Researcher: The target is an ATPase from Flexivirga: MTTTTPEVLRTVTVPLPVAEAFRVFTEQFDLIKPREHNLMRSPVARTVMEVRPGGRIFDEAENGEQCAWGEVLAVESPTLLRFAWLIGPDWRVQDRENASEVEVRFTSDGADATQVELRHFKLDRHGPGWESLPDSLGGANGWPLYLQRYADLVATSARG

The starting minibinder is: SREEEMRRELAEAAERFKRGEISAEELARAFLKILEDYGVKANSSTANAVIYTLARSDEELRENYEEIASYWFDLIEERYQ

Structure prediction before any mutation:
Amino acid sequence: MTTTTPEVLRTVTVPLPVAEAFRVFTEQFDLIKPREHNLMRSPVARTVMEVRPGGRIFDEAENGEQCAWGEVLAVESPTLLRFAWLIGPDWRVQDRENASEVEVRFTSDGADATQVELRHFKLDRHGPGWESLPDSLGGANGWPLYLQRYADLVATSARG
Amino acid sequence: SREEEMRRELAEAAERFKRGEISAEELARAFLKILEDYGVKANSSTANAVIYTLARSDEELRENYEEIASYWFDLIEERYQ
Repeated sequence: MTTTTPEVLRTVTVPLPVAEAFRVFTEQFDLIKPREHNLMRSPVARTVMEVRPGGRIFDEAENGEQCAWGEVLAVESPTLLRFAWLIGPDWRVQDRENASEVEVRFTSDGADATQVELRHFKLDRHGPGWESLPDSLGGANGWPLYLQRYADLVATSARG
Repeated sequence: SREEEMRRELAEAAERFKRGEISAEELARAFLKILEDYGVKANSSTANAVIYTLARSDEELRENYEEIASYWFDLIEERYQ
């Protein structure tokens, strides 16, 4: 049996203890999400993650428009964040039953370092066209960009 | 490279807009056409990335961001529905 849905899996190690790595990722997600990744007709002013089960992940534009593109599914501080990803292959927000899932796992890599593993799965739930998503989300402008921005943010904060 | 050529064409279209030679609607059409000529099927995210990148160094584009994006989004819907 051969129909296995491709996933995106990306890992970064940051020089923070697990609790701090989790806190930075979740509480400063606004600085991690690239502003050019925008579904609204006005520039992104901020991105908000309501870090609790059922919380929204949404962008707010400079003109006040909002776009809720994610929903937090699980928060197991400081080791696990899981959220629904609502953006389909046509780059529009879909209904919740069409959502894929993103899981971010934080594992100690020594006293002062954390391995952060991001896994985006169930991409076929988005329906027709979903096959383009692994390459898009796994490519240089997708999750690798998010994780590089996260690592840069951590490096800047550590020097503080 | 093809990406460098595409970026130059996008920047050139933006310059024509800045000089008043084309409207915001004409700029949005040019952006869509340029991306298509280079094999890129624009979506709302792609469109925003293009406008955002150019607007970082261009106050006229920044001031007209919403108008350009709105025309481009409408064109995407019309072309790719």

Modeller: Every structure and outcome here comes from computed predictions of the interface, and none from measurement.

Researcher: What happens with E to D at position 66 of the binder?

Modeller: That candidate scores far below the starting design. E66 hydrogen-bonds to the target's S42 and rests against both S42 and N63. With aspartate, the binder has no reliably predicted placement. The charge is unchanged but the side chain is one carbon shorter, which suggests that reach matters here.

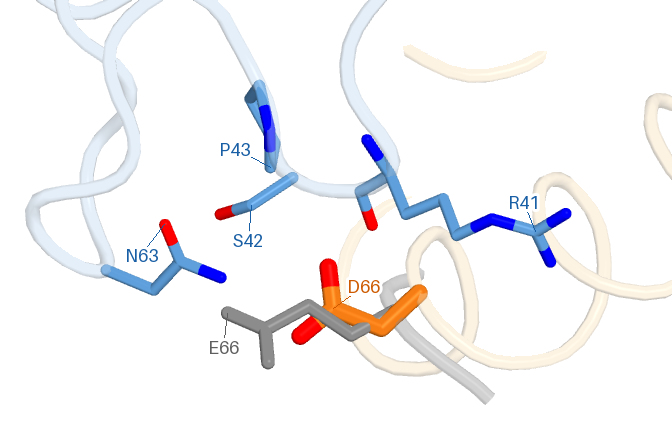
E to D at position 66 near target R41, S42, P43 and N63, with the old side chain gray, the new one orange and target residues blue. The close-ups each come from a single predicted structure, whose polar contacts are dashed; only those that persist from model to model count as bonds in the text.

Researcher: What about S to A at position 45 with A to V at position 69?

Modeller: The pair scores below the start, which remains the running best. Binder residue 45 still touches target W91, and residue 69 still touches target R41. One edit removes a hydroxyl and the other adds branched bulk, but the contacts explain neither the drop nor which edit causes it.

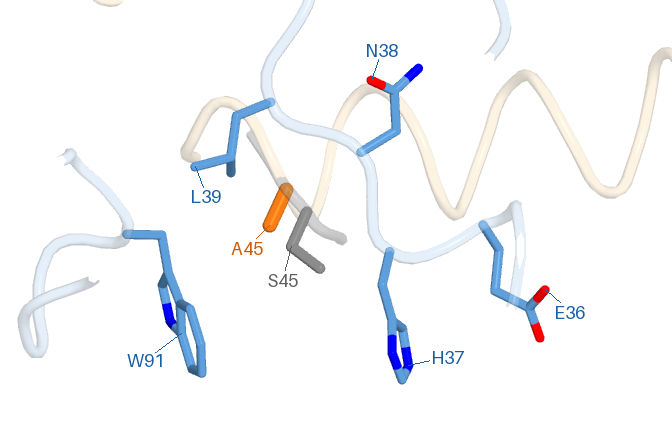
S to A at position 45, with target H37, L39 and W91.

Researcher: And N to D at position 48?

Modeller: It scores far below the running best. N48, on the binder's third helix, hydrogen-bonds to the backbone of target N38 and M40 and to the N38 side chain. With D48, the docking becomes uncertain. Aspartate has nearly the same shape, but its charged side chain cannot donate a hydrogen bond, so this target loop probably needs the amide.

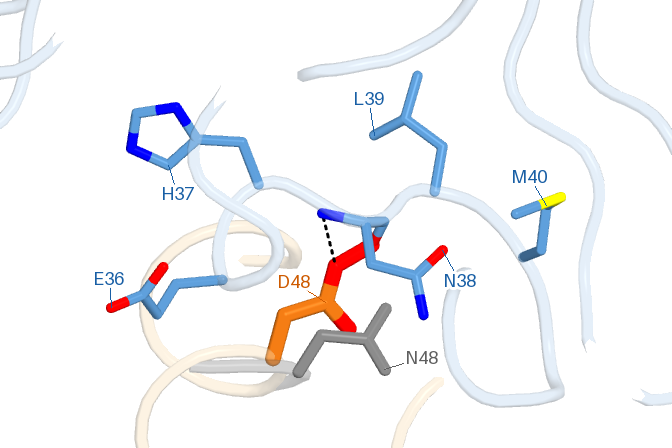
N to D at position 48, with target N38, L39 and M40.

Researcher: How do S to P at position 44 and S to V at position 45 fare?

Modeller: Together they score above the running best, and both carry forward. S44 touches target L39 and hydrogen-bonds to the backbone of target W91, whereas proline lies against W91. V45 keeps its W91 contact and adds target H37. Elsewhere, binder E66 leaves target S42 and hydrogen-bonds to N63. Nonpolar side chains plausibly suit the broad tryptophan ring, and proline may steady the start of the helix, though neither edit can be credited alone.

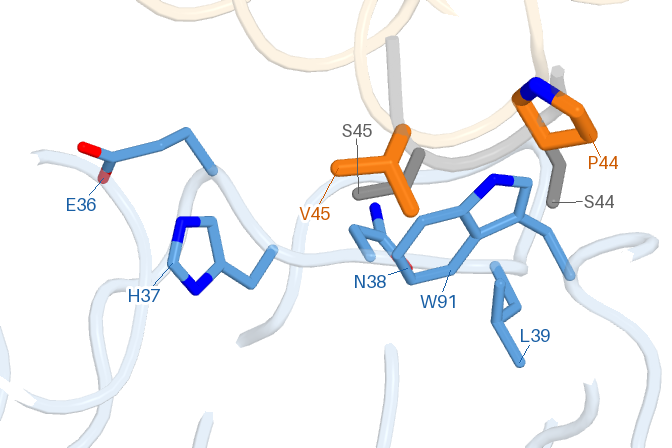
S to P at position 44 and S to V at position 45, with target H37, L39 and W91.

Researcher: Take Y to V at position 65, A to V at position 69 and E to K at position 77.

Modeller: This candidate scores far below the running best. Before the edits, Y65 lies along target R41, S42 and P43, A69 meets R41, and E77 forms a salt bridge with target R92. Afterwards, no dependable complex emerges. Losing the ring or putting a positive charge near arginine could each hurt, but their effects are not separated.

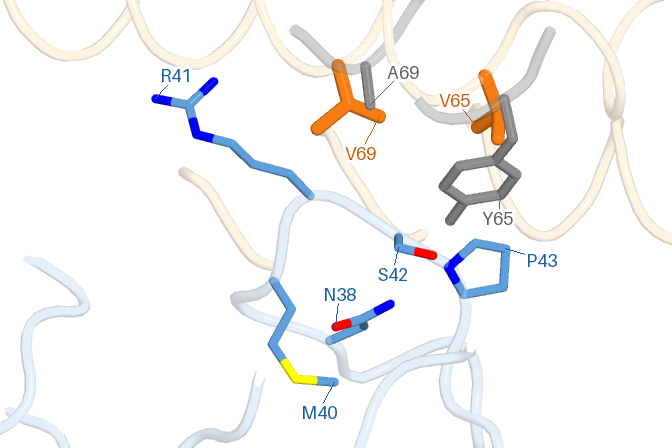
Y to V at position 65 and A to V at position 69, with target R41, S42 and P43.

Researcher: What does E to Q at position 77 do?

Modeller: It scores about level with the running best, so glutamate stays. The neutral glutamine gives up the salt bridge and only grazes target R92. That charge pair apparently contributes little, as often happens when water competes for the charges.

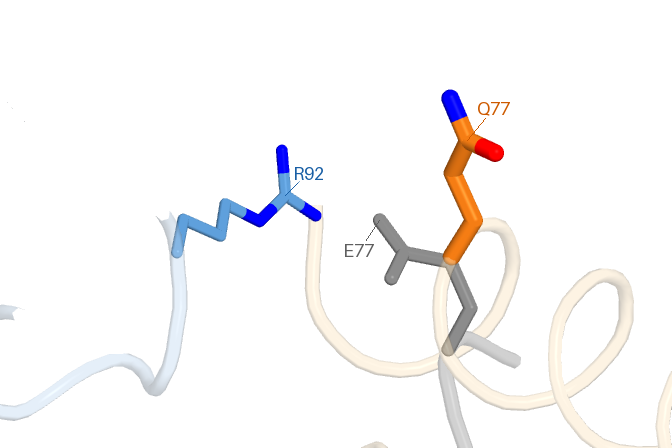
E to Q at position 77, with target R92.

Researcher: And A to L at position 69?

Modeller: The candidate roughly ties with the running best and is not kept. Leucine touches target R41 as alanine does. Binder E66 shifts its hydrogen bond from target N63 back to S42, while binder Y65 loses touch with S42. There seems to be room for a larger side chain, with no net benefit.

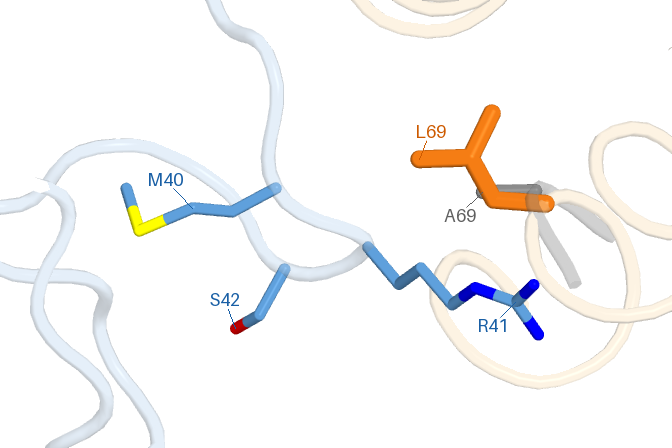
A to L at position 69, with target M40, R41 and S42.

Researcher: How about Y to F at position 65?

Modeller: That scores far below the running best. Tyrosine sits against target R41, S42 and P43, and with phenylalanine the prediction cannot place the binder reliably. Only the hydroxyl is removed, so it appears important. Y65 shows no hydrogen bond to the target in the running best, however, so the contacts leave the reason open.

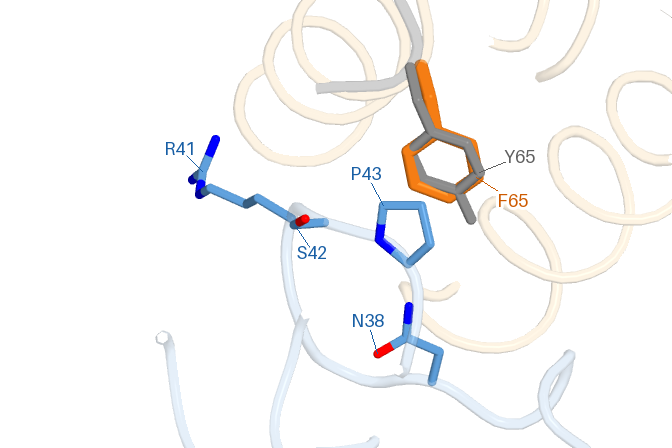
Y to F at position 65, with target N38, R41, S42 and P43.

Researcher: Suppose Y to F at position 65 comes with F to A at position 73.

Modeller: The pair also scores far below the running best, again without a trustworthy docking. F73 covers target L39, M40 and R41, a stretch that alanine's methyl group is unlikely to span. But the edit at position 65 causes a large drop by itself, so this says little about F73.

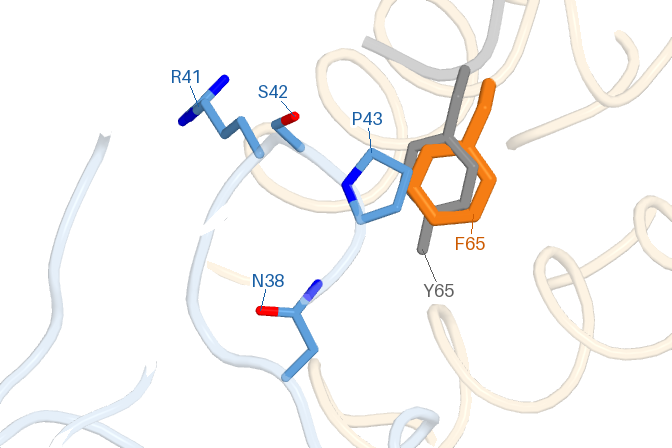
Y to F at position 65, one edit of the pair, with target R41, S42 and P43.

Researcher: What comes of N to D at position 43, N to Q at position 48 and S to D at position 70?

Modeller: They score far below the running best. D43, in a binder loop, still meets target W91. Q48 keeps the hydrogen bond to the target's M40 backbone but loses the one to the N38 backbone. Position 70 trades its backbone hydrogen bond with target R41 for a salt bridge, and binder E66 regains contact with target S42. The longer amide at 48 may fit poorly, although any of the edits could be responsible. A new salt bridge does not guarantee a gain.

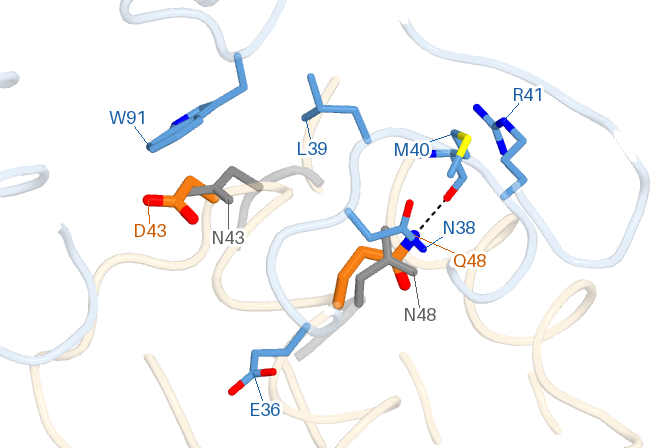
N to Q at position 48 and N to D at position 43, with target N38, M40 and W91.

Researcher: And N to Q at position 43, A to S at position 49 and F to K at position 73?

Modeller: This set scores far below the running best. The original residues touch target W91, E36 and the stretch from L39 to R41, respectively, and the edited binder finds no convincing position. Lysine in place of a nonpolar ring, close to target R41, is a plausible cause, but it is not isolated.

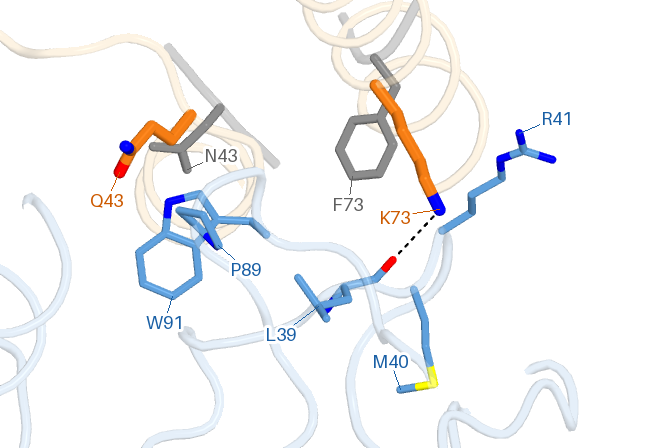
F to K at position 73 and N to Q at position 43, with target L39, M40, R41 and W91.

Researcher: Consider N to V at position 43, E to H at position 66 and E to D at position 77.

Modeller: The result scores far below the running best. V43 retains contact with target W91, and D77 retains the salt bridge to target R92. H66 still touches target R41, but hydrogen-bonds to its backbone instead of to target N63. Losing glutamate's interaction may matter, though the accompanying edits prevent a firm conclusion.

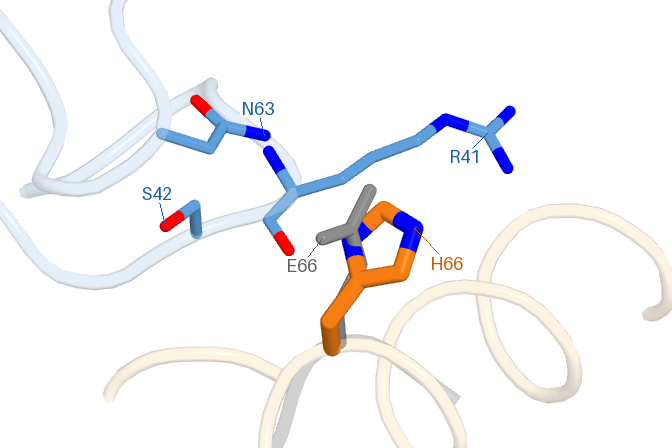
E to H at position 66, with target R41, S42 and N63.

Researcher: What about R to W at position 62?

Modeller: It scores above the running best and takes its place. In the starting design, binder R62 touches target P43 and pairs with target E62, but by this stage it has no consistent partner. Tryptophan settles against P43. Aromatic faces stack well on proline rings, which probably accounts for the gain.

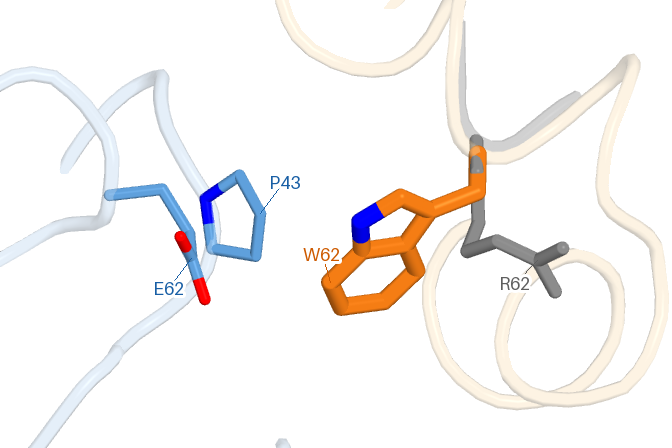
R to W at binder position 62, with target P43 and E62.

Researcher: And E to A at position 66?

Modeller: That scores far below the new running best. The hydrogen bond to target N63 disappears, and alanine merely brushes target R41. Alongside the aspartate and histidine candidates, this suggests that the site needs both glutamate's length and its carboxylate.

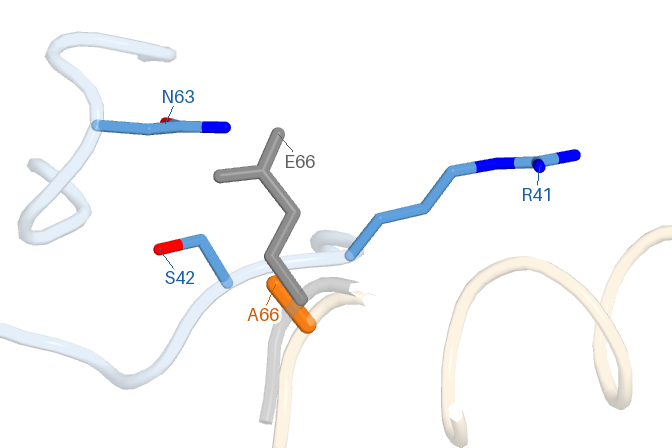
E to A at position 66, with target R41, S42 and N63.

Researcher: How do A to V at position 49, I to L at position 51 and W to F at position 72 fare?

Modeller: They score above the running best, and all three carry forward. V49 touches target E36 as alanine does, while positions 51 and 72 have no lasting target contact before or after. Binder W62 gains contact with target E62, and binder S70 loses its backbone hydrogen bond to target R41. A snugger fit at E36 or altered packing within the binder might help, but the contacts do not single out a cause.

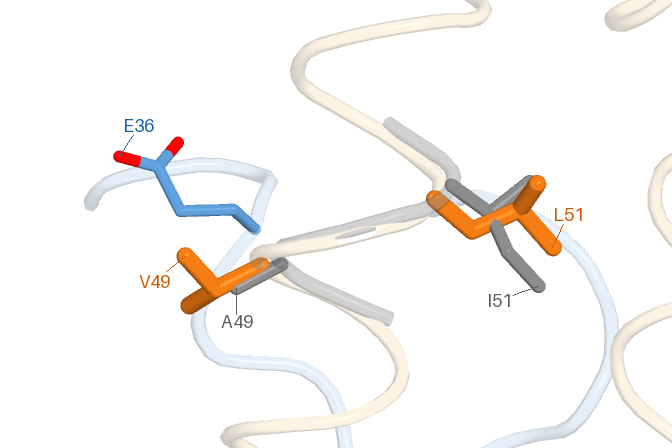
A to V at position 49 and I to L at position 51, with target E36.

Researcher: What happens with A to S at position 69 and E to A at position 77?

Modeller: The candidate scores far below the running best. S69 still touches target R41, but A77 loses the salt bridge that glutamate now makes with R41. Binder Y65 gains contact with R41 and a hydrogen bond to target N38. Meanwhile, binder P44 and V45 lose target L39 and H37, respectively, and binder N48 loses its bond to the N38 side chain. The interface seems to shift well beyond the edited sites, and either edit could be behind it.

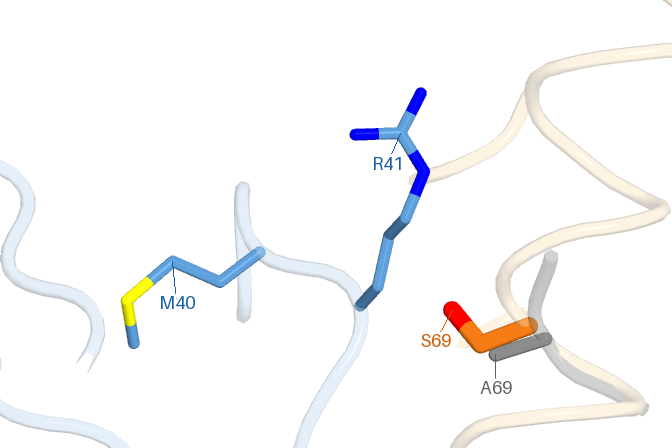
A to S at position 69, with target M40 and R41.

Researcher: And Y to F at position 52, D to E at position 74 and Q to R at position 81?

Modeller: They score about even with the running best, which stays. F52 lies against target R35 and E36 just as tyrosine does. E74 loses aspartate's salt bridge to target R41, and position 81 has no regular target partner either way. The hydroxyl and the salt bridge look dispensable, unless the edits offset one another.

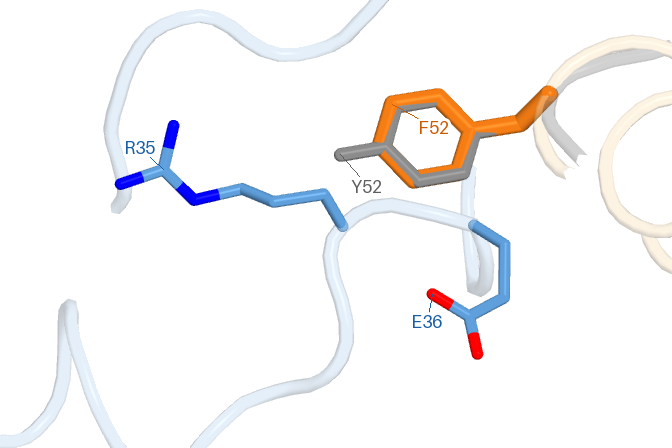
Y to F at position 52, with target R35 and E36.

Researcher: Which design is best overall?

Modeller: The one carrying P44, V45, V49, L51, W62 and F72, which scores far above the start and has a confidently predicted interface: SREEEMRRELAEAAERFKRGEISAEELARAFLKILEDYGVKANPVTANVVLYTLARSDEELWENYEEIASYFFDLIEERYQ

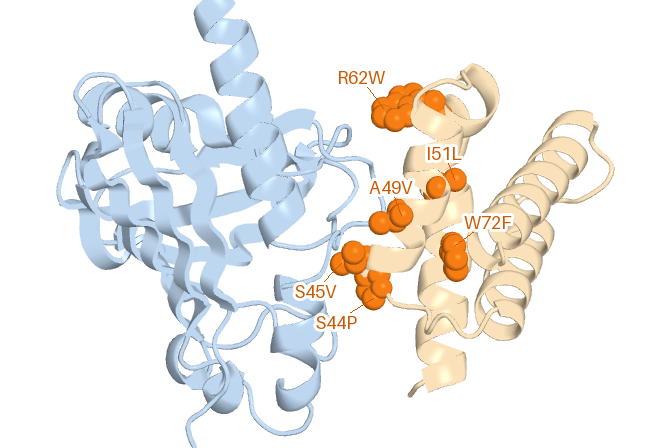
The whole final complex, with the target pale blue, the binder pale orange and side chains that differ from the start as orange spheres.

Researcher: What does this target want from a binder?

Modeller: The predictions favor precise polar groups set among nonpolar contacts, facing the target's loop from R35 to P43 and its nearby N63 and W91. The clearest needs on the binder are asparagine at 48 for the loop backbone, tyrosine at 65 beside S42 and P43, and glutamate at 66 reaching N63. Tryptophan at 62 is favored against target P43. Proline at 44 and valine at 45 are favored as a pair around target W91, and V49, L51 and F72 as a group.

Keeping rings at binder positions 52 and 73 is reasonable, though less firmly supported. Position 69 accepts alanine or leucine. The salt bridges from 74 and 77 seem less critical, but candidates with lysine, aspartate or alanine at 77, always alongside other edits, score far lower. Above all, the predictions argue against shortening E66, making N48 acidic or removing the hydroxyl of Y65, however conservative those edits look.